Binding this site on a DUF2281 domain-containing protein from Bacteroidota meant covering a largely hydrophobic surface, formed by several strands and a helix, while accommodating the polar groups around its rim.

Target sequence: MPKHNVFIDLPKRELGNVDAVFEINQDDSRLGTITISKGGLDYYPSNAKKPIKINWSQFDSMVKDWNEG

Starting minibinder, 78 residues: SNKELFEAALEAAREFARENGASPEDRELGDEAAEKLLERVRSPKATRKAIIILLALAYLLVEDPDFGRSIARRIINS

The two are predicted to dock like this:
Amino acid sequence: MPKHNVFIDLPKRELGNVDAVFEINQDDSRLGTITISKGGLDYYPSNAKKPIKINWSQFDSMVKDWNEG
Amino acid sequence: SNKELFEAALEAAREFARENGASPEDRELGDEAAEKLLERVRSPKATRKAIIILLALAYLLVEDPDFGRSIARRIINS
């Protein structure tokens, strides 16, 4: 009996290897975009063409600074 | 408001974690961490930092749960 679309976890495994993209909007304006991958994250304020790049080591430091707050 | 912006990001983070198979336990941990982050969103700069942390945490709970849990517990215990 053929089963067409029963690959229960394969699409999610593909997503686990793909960048996550979050667009941050307020009203009708773009406040920024965050893309996240295995190497870290890129923050694009507003419609910037160049991101602020944060690797996972820098991210760890950011969380540490936040906690000391 | 800063709180409204953070809460919008939280909904996106929750959806990402749920849709990509984060365990119920890890999603609960992420929610606890989010509550702590929300306590400190008092300026646009703090809110932006909190949102970055929140969204990265959602990714890590899916892609690298050991690291994600470590980050979440650090936030919770702050």

The binder laid its third helix across the site, from Phe22 on the target's strands to Trp56, Phe59 and Trp66 on the target's helix, and its other three helices contributed contacts alongside. All structures and effects on binding here are a prediction model's informed guesses, not measurements.

## Candidate 1: R48M

Predicted engagement of the target by the R48M variant intensified. Binder Arg48, in helix 3, had rested against target Tyr43, and methionine kept that contact without the charge, which may have suited the aromatic surface better. Binder Phe16, Arg40 and Ile52 also picked up target Leu10, Asn67 and Ile34, respectively. This became the current lead.

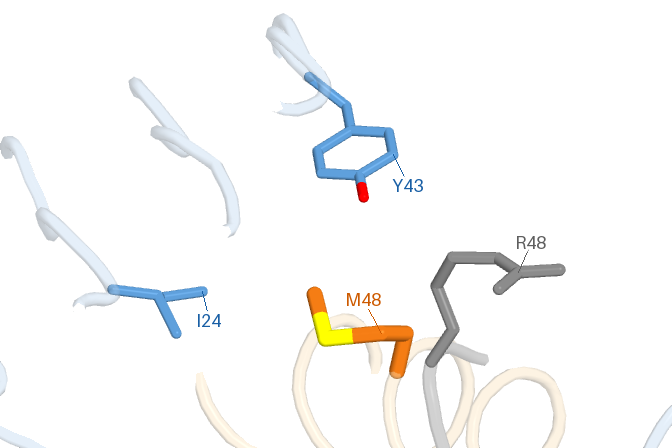
R48M beside target Ile24 and Tyr43, with the old side chain gray, the new one orange and target residues blue. Throughout, dashed lines are the polar contacts of just the one model drawn; the description keeps to bonds found in a majority of the models.

## Candidate 2: R40K/A56G

The R40K/A56G variant's modelled engagement likely strengthened. In binder helix 2, lysine preserved arginine's hydrogen bonds to the backbone of target Trp66 and Asn67. In helix 3, Ala56 had sat against target Trp56 and Phe59, whereas glycine only grazed them. Removing the methyl may have let the helix settle more comfortably, although neither substitution was tested alone. Both were carried forward.

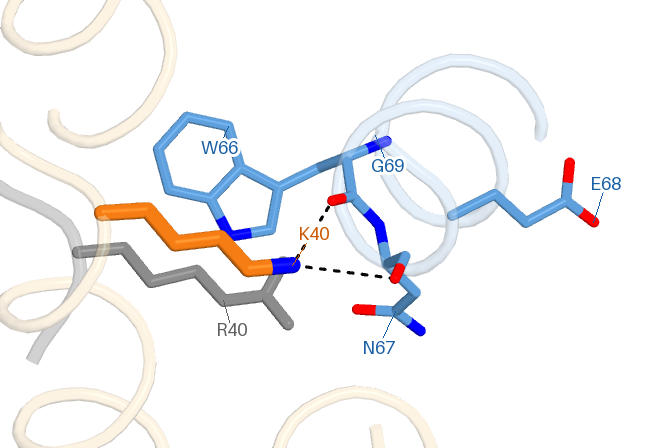
R40K with target Trp66, Asn67, Glu68 and Gly69.

## Candidate 3: A46V

Predicted binding strength for A46V seemed level with the current lead. Alanine and valine at this helix 3 position both touched target Trp66, so the extra carbons found no new partner. Binder Lys40 lost its hydrogen bond to target Asn67, and the substitution was not kept.

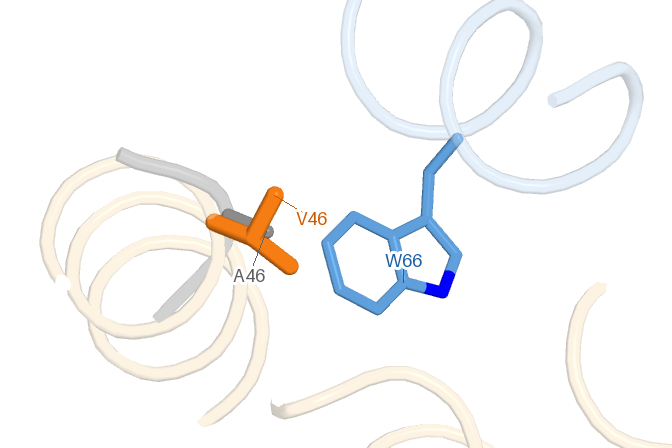
A46V next to target Trp66.

## Candidate 4: L55R/L60Y

The L55R/L60Y variant was predicted to bind far less strongly than the current lead. In binder helix 3, Leu55 had covered target Phe22 and Ile34, and Leu60 had covered target Trp56 and Phe59. The variant could not be placed reliably, leaving its contacts unknown. Burying a charge, crowding in a larger ring, or both could have been responsible.

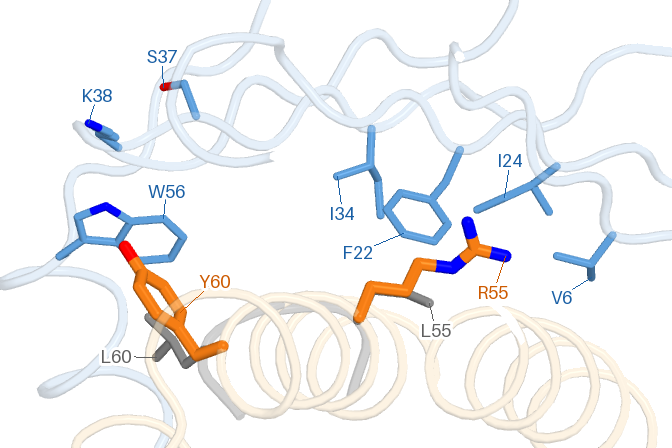
L55R/L60Y with target residues including Phe22, Ile34 and Trp56.

## Candidate 5: E15W

In the model, E15W looked like neither a better nor a worse binder than the current lead. The helix 1 side chain moved from target Ile8 to Leu10 and Pro11. Meanwhile, binder Phe16 lost target Leu10 and binder Leu55 lost target Ile34, suggesting that packing was mostly redistributed. Glu15 stayed.

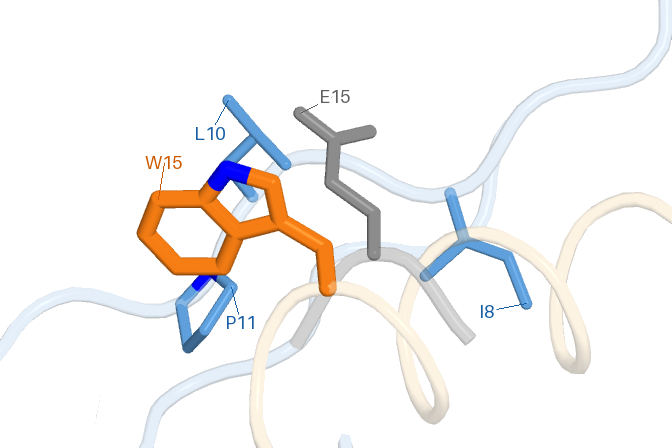
E15W near target Ile8, Leu10 and Pro11.

## Candidate 6: E4D/A8S

Computed engagement by E4D/A8S persisted essentially unchanged. In binder helix 1, either acid at position 4 merely brushed target His4. Ser8 retained alanine's contact with target Val6 and added a hydrogen bond to its backbone, while binder Glu15 lost target Ile8. Such a bond often just replaces one to water. Neither substitution was kept.

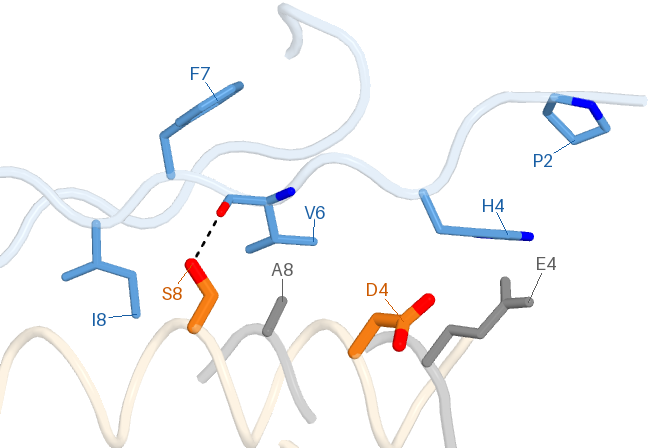
E4D/A8S with target residues including His4, Val6 and Ile8.

## Candidate 7: E4D/A12S

The E4D/A12S variant's predicted engagement likely remained steady. Binder Asp4 now leaned on target His4. Further along helix 1, Ala12 had touched target Val6, Ile8 and Phe22, whereas serine packed only against Phe22 and hydrogen bonded to the Val6 backbone. The gains and losses apparently cancelled, and the current lead stood.

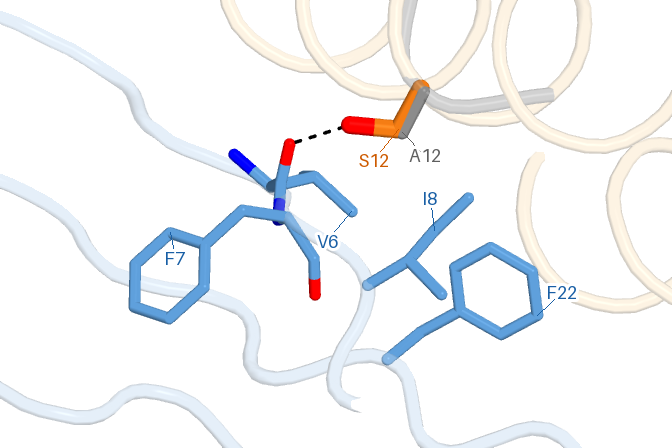
A12S among target Val6, Phe7, Ile8 and Phe22.

## Candidate 8: M48W/F67I

Expected binding strength for M48W/F67I was about that of the current lead. Binder Trp48 reached beyond target Tyr43 to Ile24 and Leu31. In binder helix 4, however, isoleucine gave up the contact Phe67 had made with target Trp56. A gain at one site may have masked a loss at the other, and the pair was set aside.

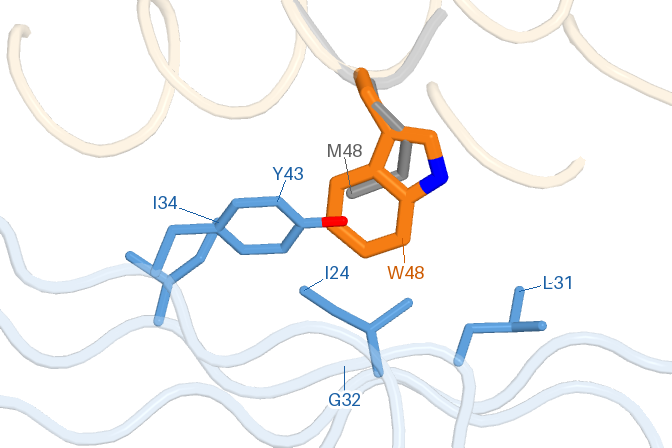
M48W with target residues including Ile24, Leu31 and Tyr43.

## Candidate 9: E63T

In the prediction, E63T seemed to bind about as strongly as the current lead. Binder Glu63, in helix 3, had only skimmed target Lys38, and threonine touched target Val18 instead. This small exchange at the rim apparently mattered little, and glutamate remained.

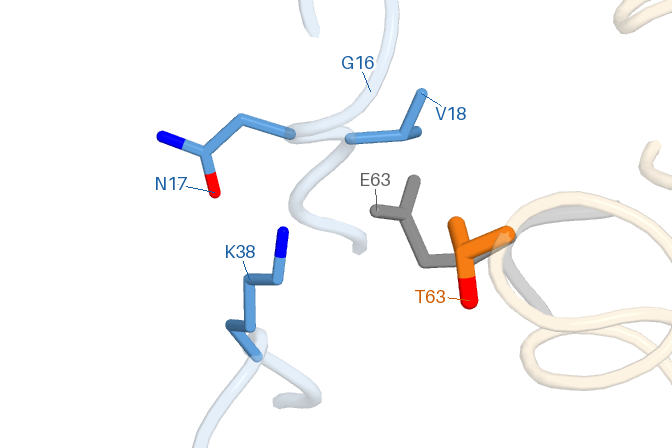
E63T near target Gly16, Asn17, Val18 and Lys38.

## Candidate 10: L5Q/I53P

L5Q/I53P looked like a much worse binder than the current lead in the model. Glutamine loosened the hold that binder Leu5, in helix 1, had on target His4 and Leu31. In helix 3, Ile53 had contacted target Met62, Val63 and Trp66, whereas proline reached only Phe59 and Trp66. Proline also lacks the backbone NH that a helix relies on, so either substitution could have hurt.

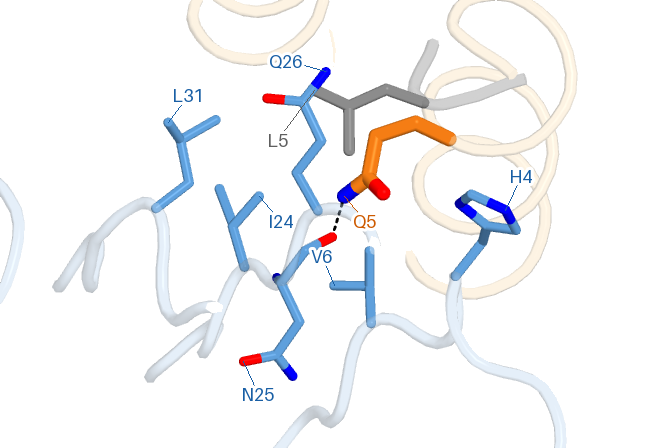
L5Q with target residues including His4, Gln26 and Leu31.

## Candidate 11: A50V/E63N

Modelled engagement by A50V/E63N waned. Binder Ala50, in helix 3, had lain against target Trp66, but valine found no stable contact, and binder Lys40 lost its hydrogen bonds to target Trp66 and Asn67. Binder Asn63 gained packing with target Asn17 and Val18 and a bond to the Val18 backbone. Disruption around Trp66 seemed the likelier cause, though it was not isolated.

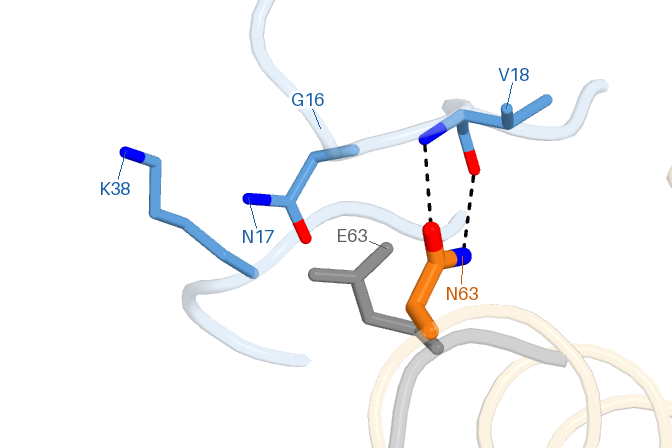
E63N beside target Gly16, Asn17, Val18 and Lys38.

## Candidate 12: E63R

The E63R variant's computed engagement likely held steady. Binder Arg63 traded glutamate's glancing contact with target Lys38 for a salt bridge to target Asp19. Exposed ion pairs compete with water, which may explain why even reversing the charge made little difference. It was not adopted.

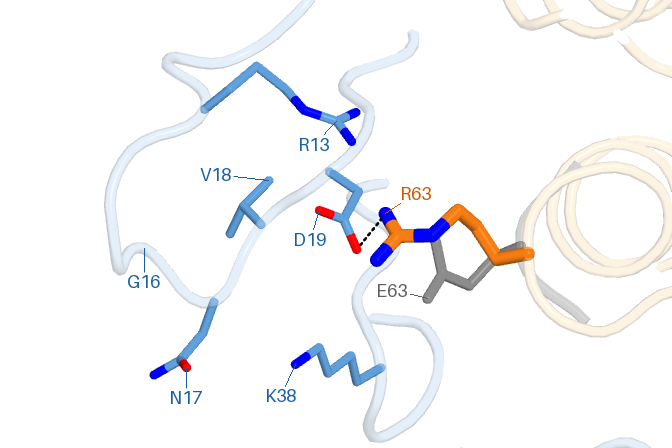
E63R with target residues including Asp19 and Lys38.

## Candidate 13: I53Y/E63L

Predicted binding strength for I53Y/E63L was far lower than for the current lead. Binder Tyr53 kept isoleucine's partners, added target Phe59 and hydrogen bonded to the target Met62 backbone, while binder Leu63 touched target Val18. Yet binder Lys40 lost its bonds to target Trp66 and Asn67. Since position 63 had tolerated single substitutions, the bulky tyrosine plausibly pushed the helices out of alignment.

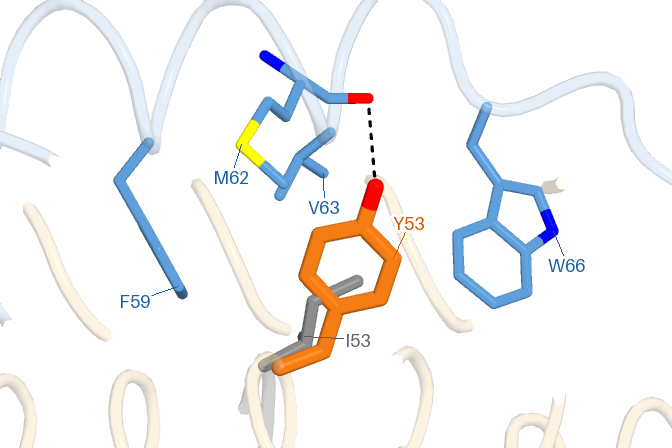
I53Y against target Phe59, Met62, Val63 and Trp66.

## Candidate 14: K49R/G56V

K49R/G56V was expected to bind much less strongly than the current lead. In binder helix 3, Arg49 kept lysine's contact with target Trp66 but lost Met62. Val56 pressed on target Ile36, Trp56 and Phe59, which glycine had hardly reached. Binder Ala12 lost target Phe22, and binder Lys40 lost its bond to target Trp66, as though valine had wedged the surfaces apart.

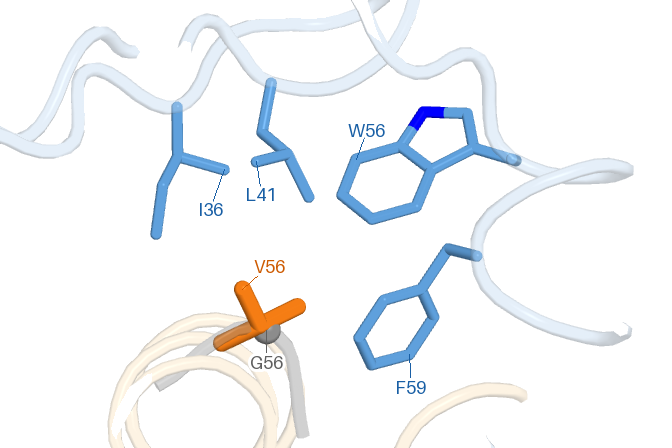
G56V facing target Ile36, Leu41, Trp56 and Phe59.

## Candidate 15: K40H/L55W

As modelled, K40H/L55W looked like a far poorer binder than the current lead. Binder His40 still touched target Trp66 but lacked lysine's hydrogen bonds to the target backbone. Binder Trp55 added target Ile24 to leucine's partners, Phe22 and Ile34. The shorter histidine, an oversized indole, or both may have spoiled the fit.

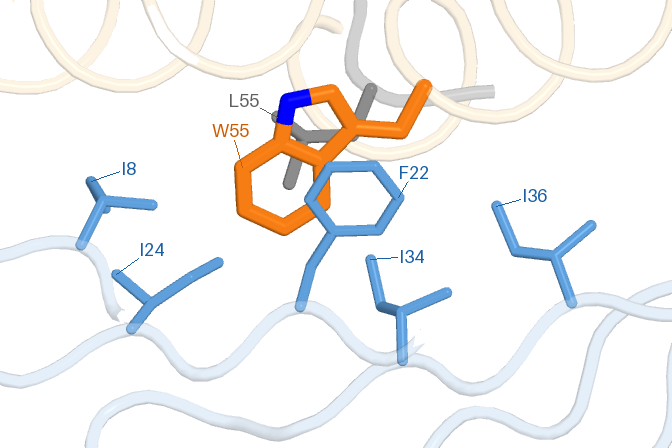
L55W with target residues including Phe22, Ile24 and Ile34.

## Candidate 16: E4D/L37M

Predicted engagement by E4D/L37M intensified. Binder Asp4 settled against target His4, which glutamate had only brushed. In helix 2, Met37 lay on target Trp66 as leucine had, and binder Ile53 regained target Phe59. Flexible methionine may have fitted the indole better. E4D had appeared in two neutral pairs, but that did not establish L37M as the sole cause. Both joined the current lead.

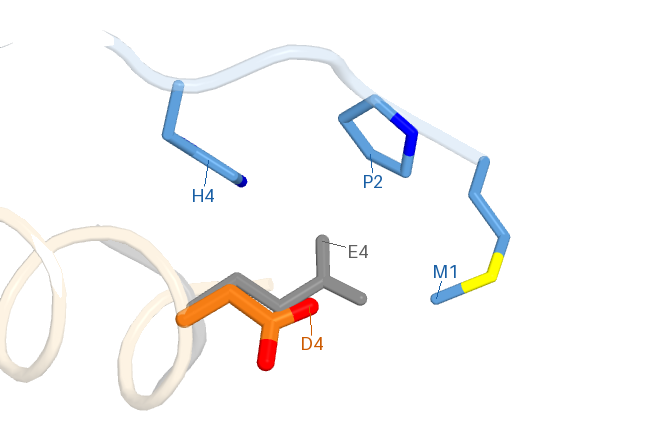
E4D near target Met1, Pro2 and His4.

## Candidate 17: M37I/I71A

The M37I/I71A variant's modelled engagement likely faded. Binder Ile37 still contacted target Trp66, though with a stiffer, branched side chain. In helix 4, Ile71 had covered target Phe59 and Val63, whereas alanine scarcely reached Val63. Binder Ile53 also lost target Phe59, so thinner hydrophobic cover of the target helix was a plausible explanation.

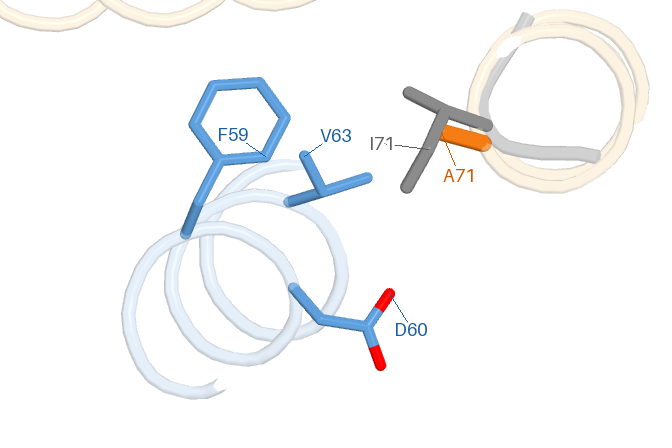
I71A opposite target Phe59, Asp60 and Val63.

## Candidate 18: A9L/E15S

Computed binding strength for A9L/E15S seemed level with the current lead. In binder helix 1, Leu9 turned alanine's faint contact with target Val6 into packing against Val6 and Ile24, while Ser15 let go of target Ile8. Binder Lys49 and Ile53 also lost target Met62, perhaps offsetting the gain. The pair was not retained.

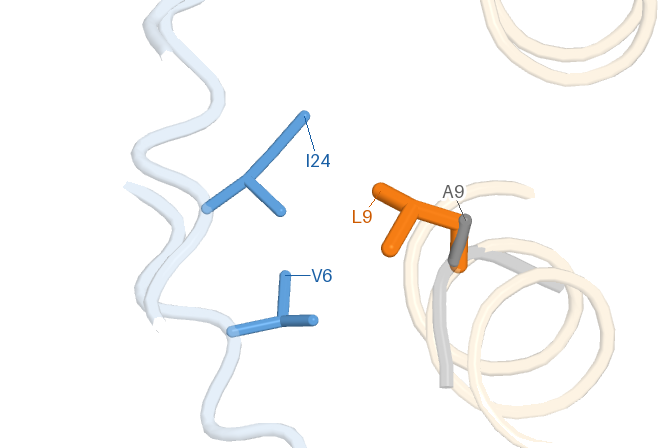
A9L beside target Val6 and Ile24.

## Candidate 19: K40D/L55D

K40D/L55D was predicted to bind less strongly than the current lead. Binder Asp40 touched target Trp66, but a carboxylate cannot replace lysine as a donor to backbone carbonyls, and those hydrogen bonds disappeared. Binder Asp55 kept target Phe22 but lost Ile34, and placing a charge on this nonpolar patch probably added to the cost.

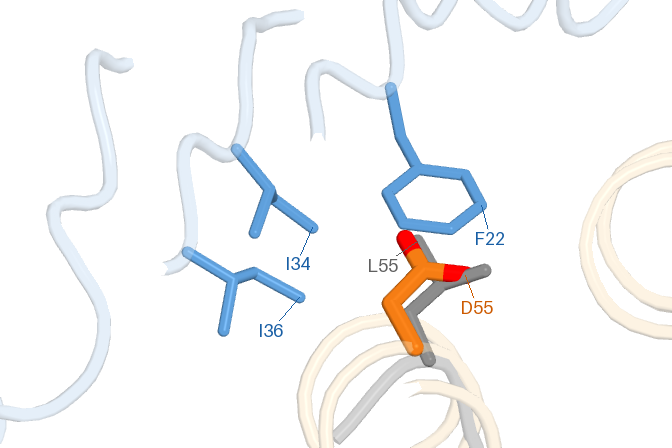
L55D with target Phe22, Ile34 and Ile36.

## The final design and what the target wants

The best design was candidate 16, which carried E4D/L37M/R40K/R48M/A56G. It was predicted to bind far better than the starting design, with a confidently modelled interface.

Final sequence: SNKDLFEAALEAAREFARENGASPEDRELGDEAAEKMLEKVRSPKATMKAIIILLGLAYLLVEDPDFGRSIARRIINS

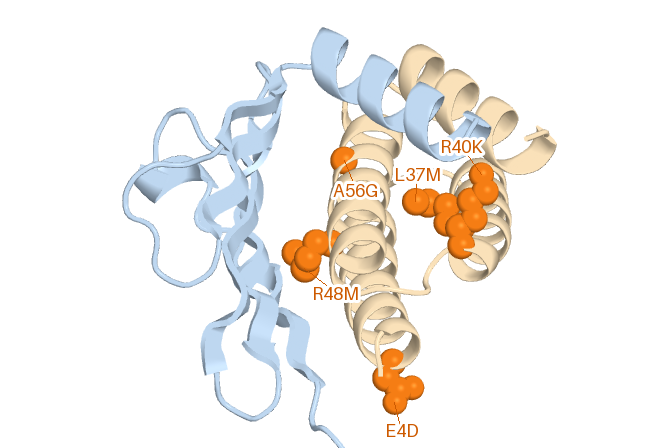
The final complex, with the target pale blue, the binder pale orange and side chains that differ from the start shown as orange spheres.

The predictions favored a closely fitting, nonpolar face on binder helix 3: Met48 on target Tyr43, Ile53 against the target helix, Leu55 on target Phe22 and Ile34, Leu60 on target Trp56 and Phe59, and minimal bulk at position 56. Binder Phe16, Ile52 and Tyr59 also carried the interface but were never varied.

Around target Trp66, they favored methionine at binder position 37 and a long hydrogen bond donor at position 40, with binder Ile71 covering nearby target Phe59 and Val63. Extra contacts from binder positions 8, 9, 15 and 63 brought no evident benefit.

The changes to avoid, all inferred from paired substitutions, were charge or a large ring at binder position 55, proline or tyrosine at 53, valine at 50 or 56, and shorter side chains at 40 or 71. Overall, the predictions favored preserving the central fit and the hydrogen bonds to the end of the target helix over adding bulk to make more contacts.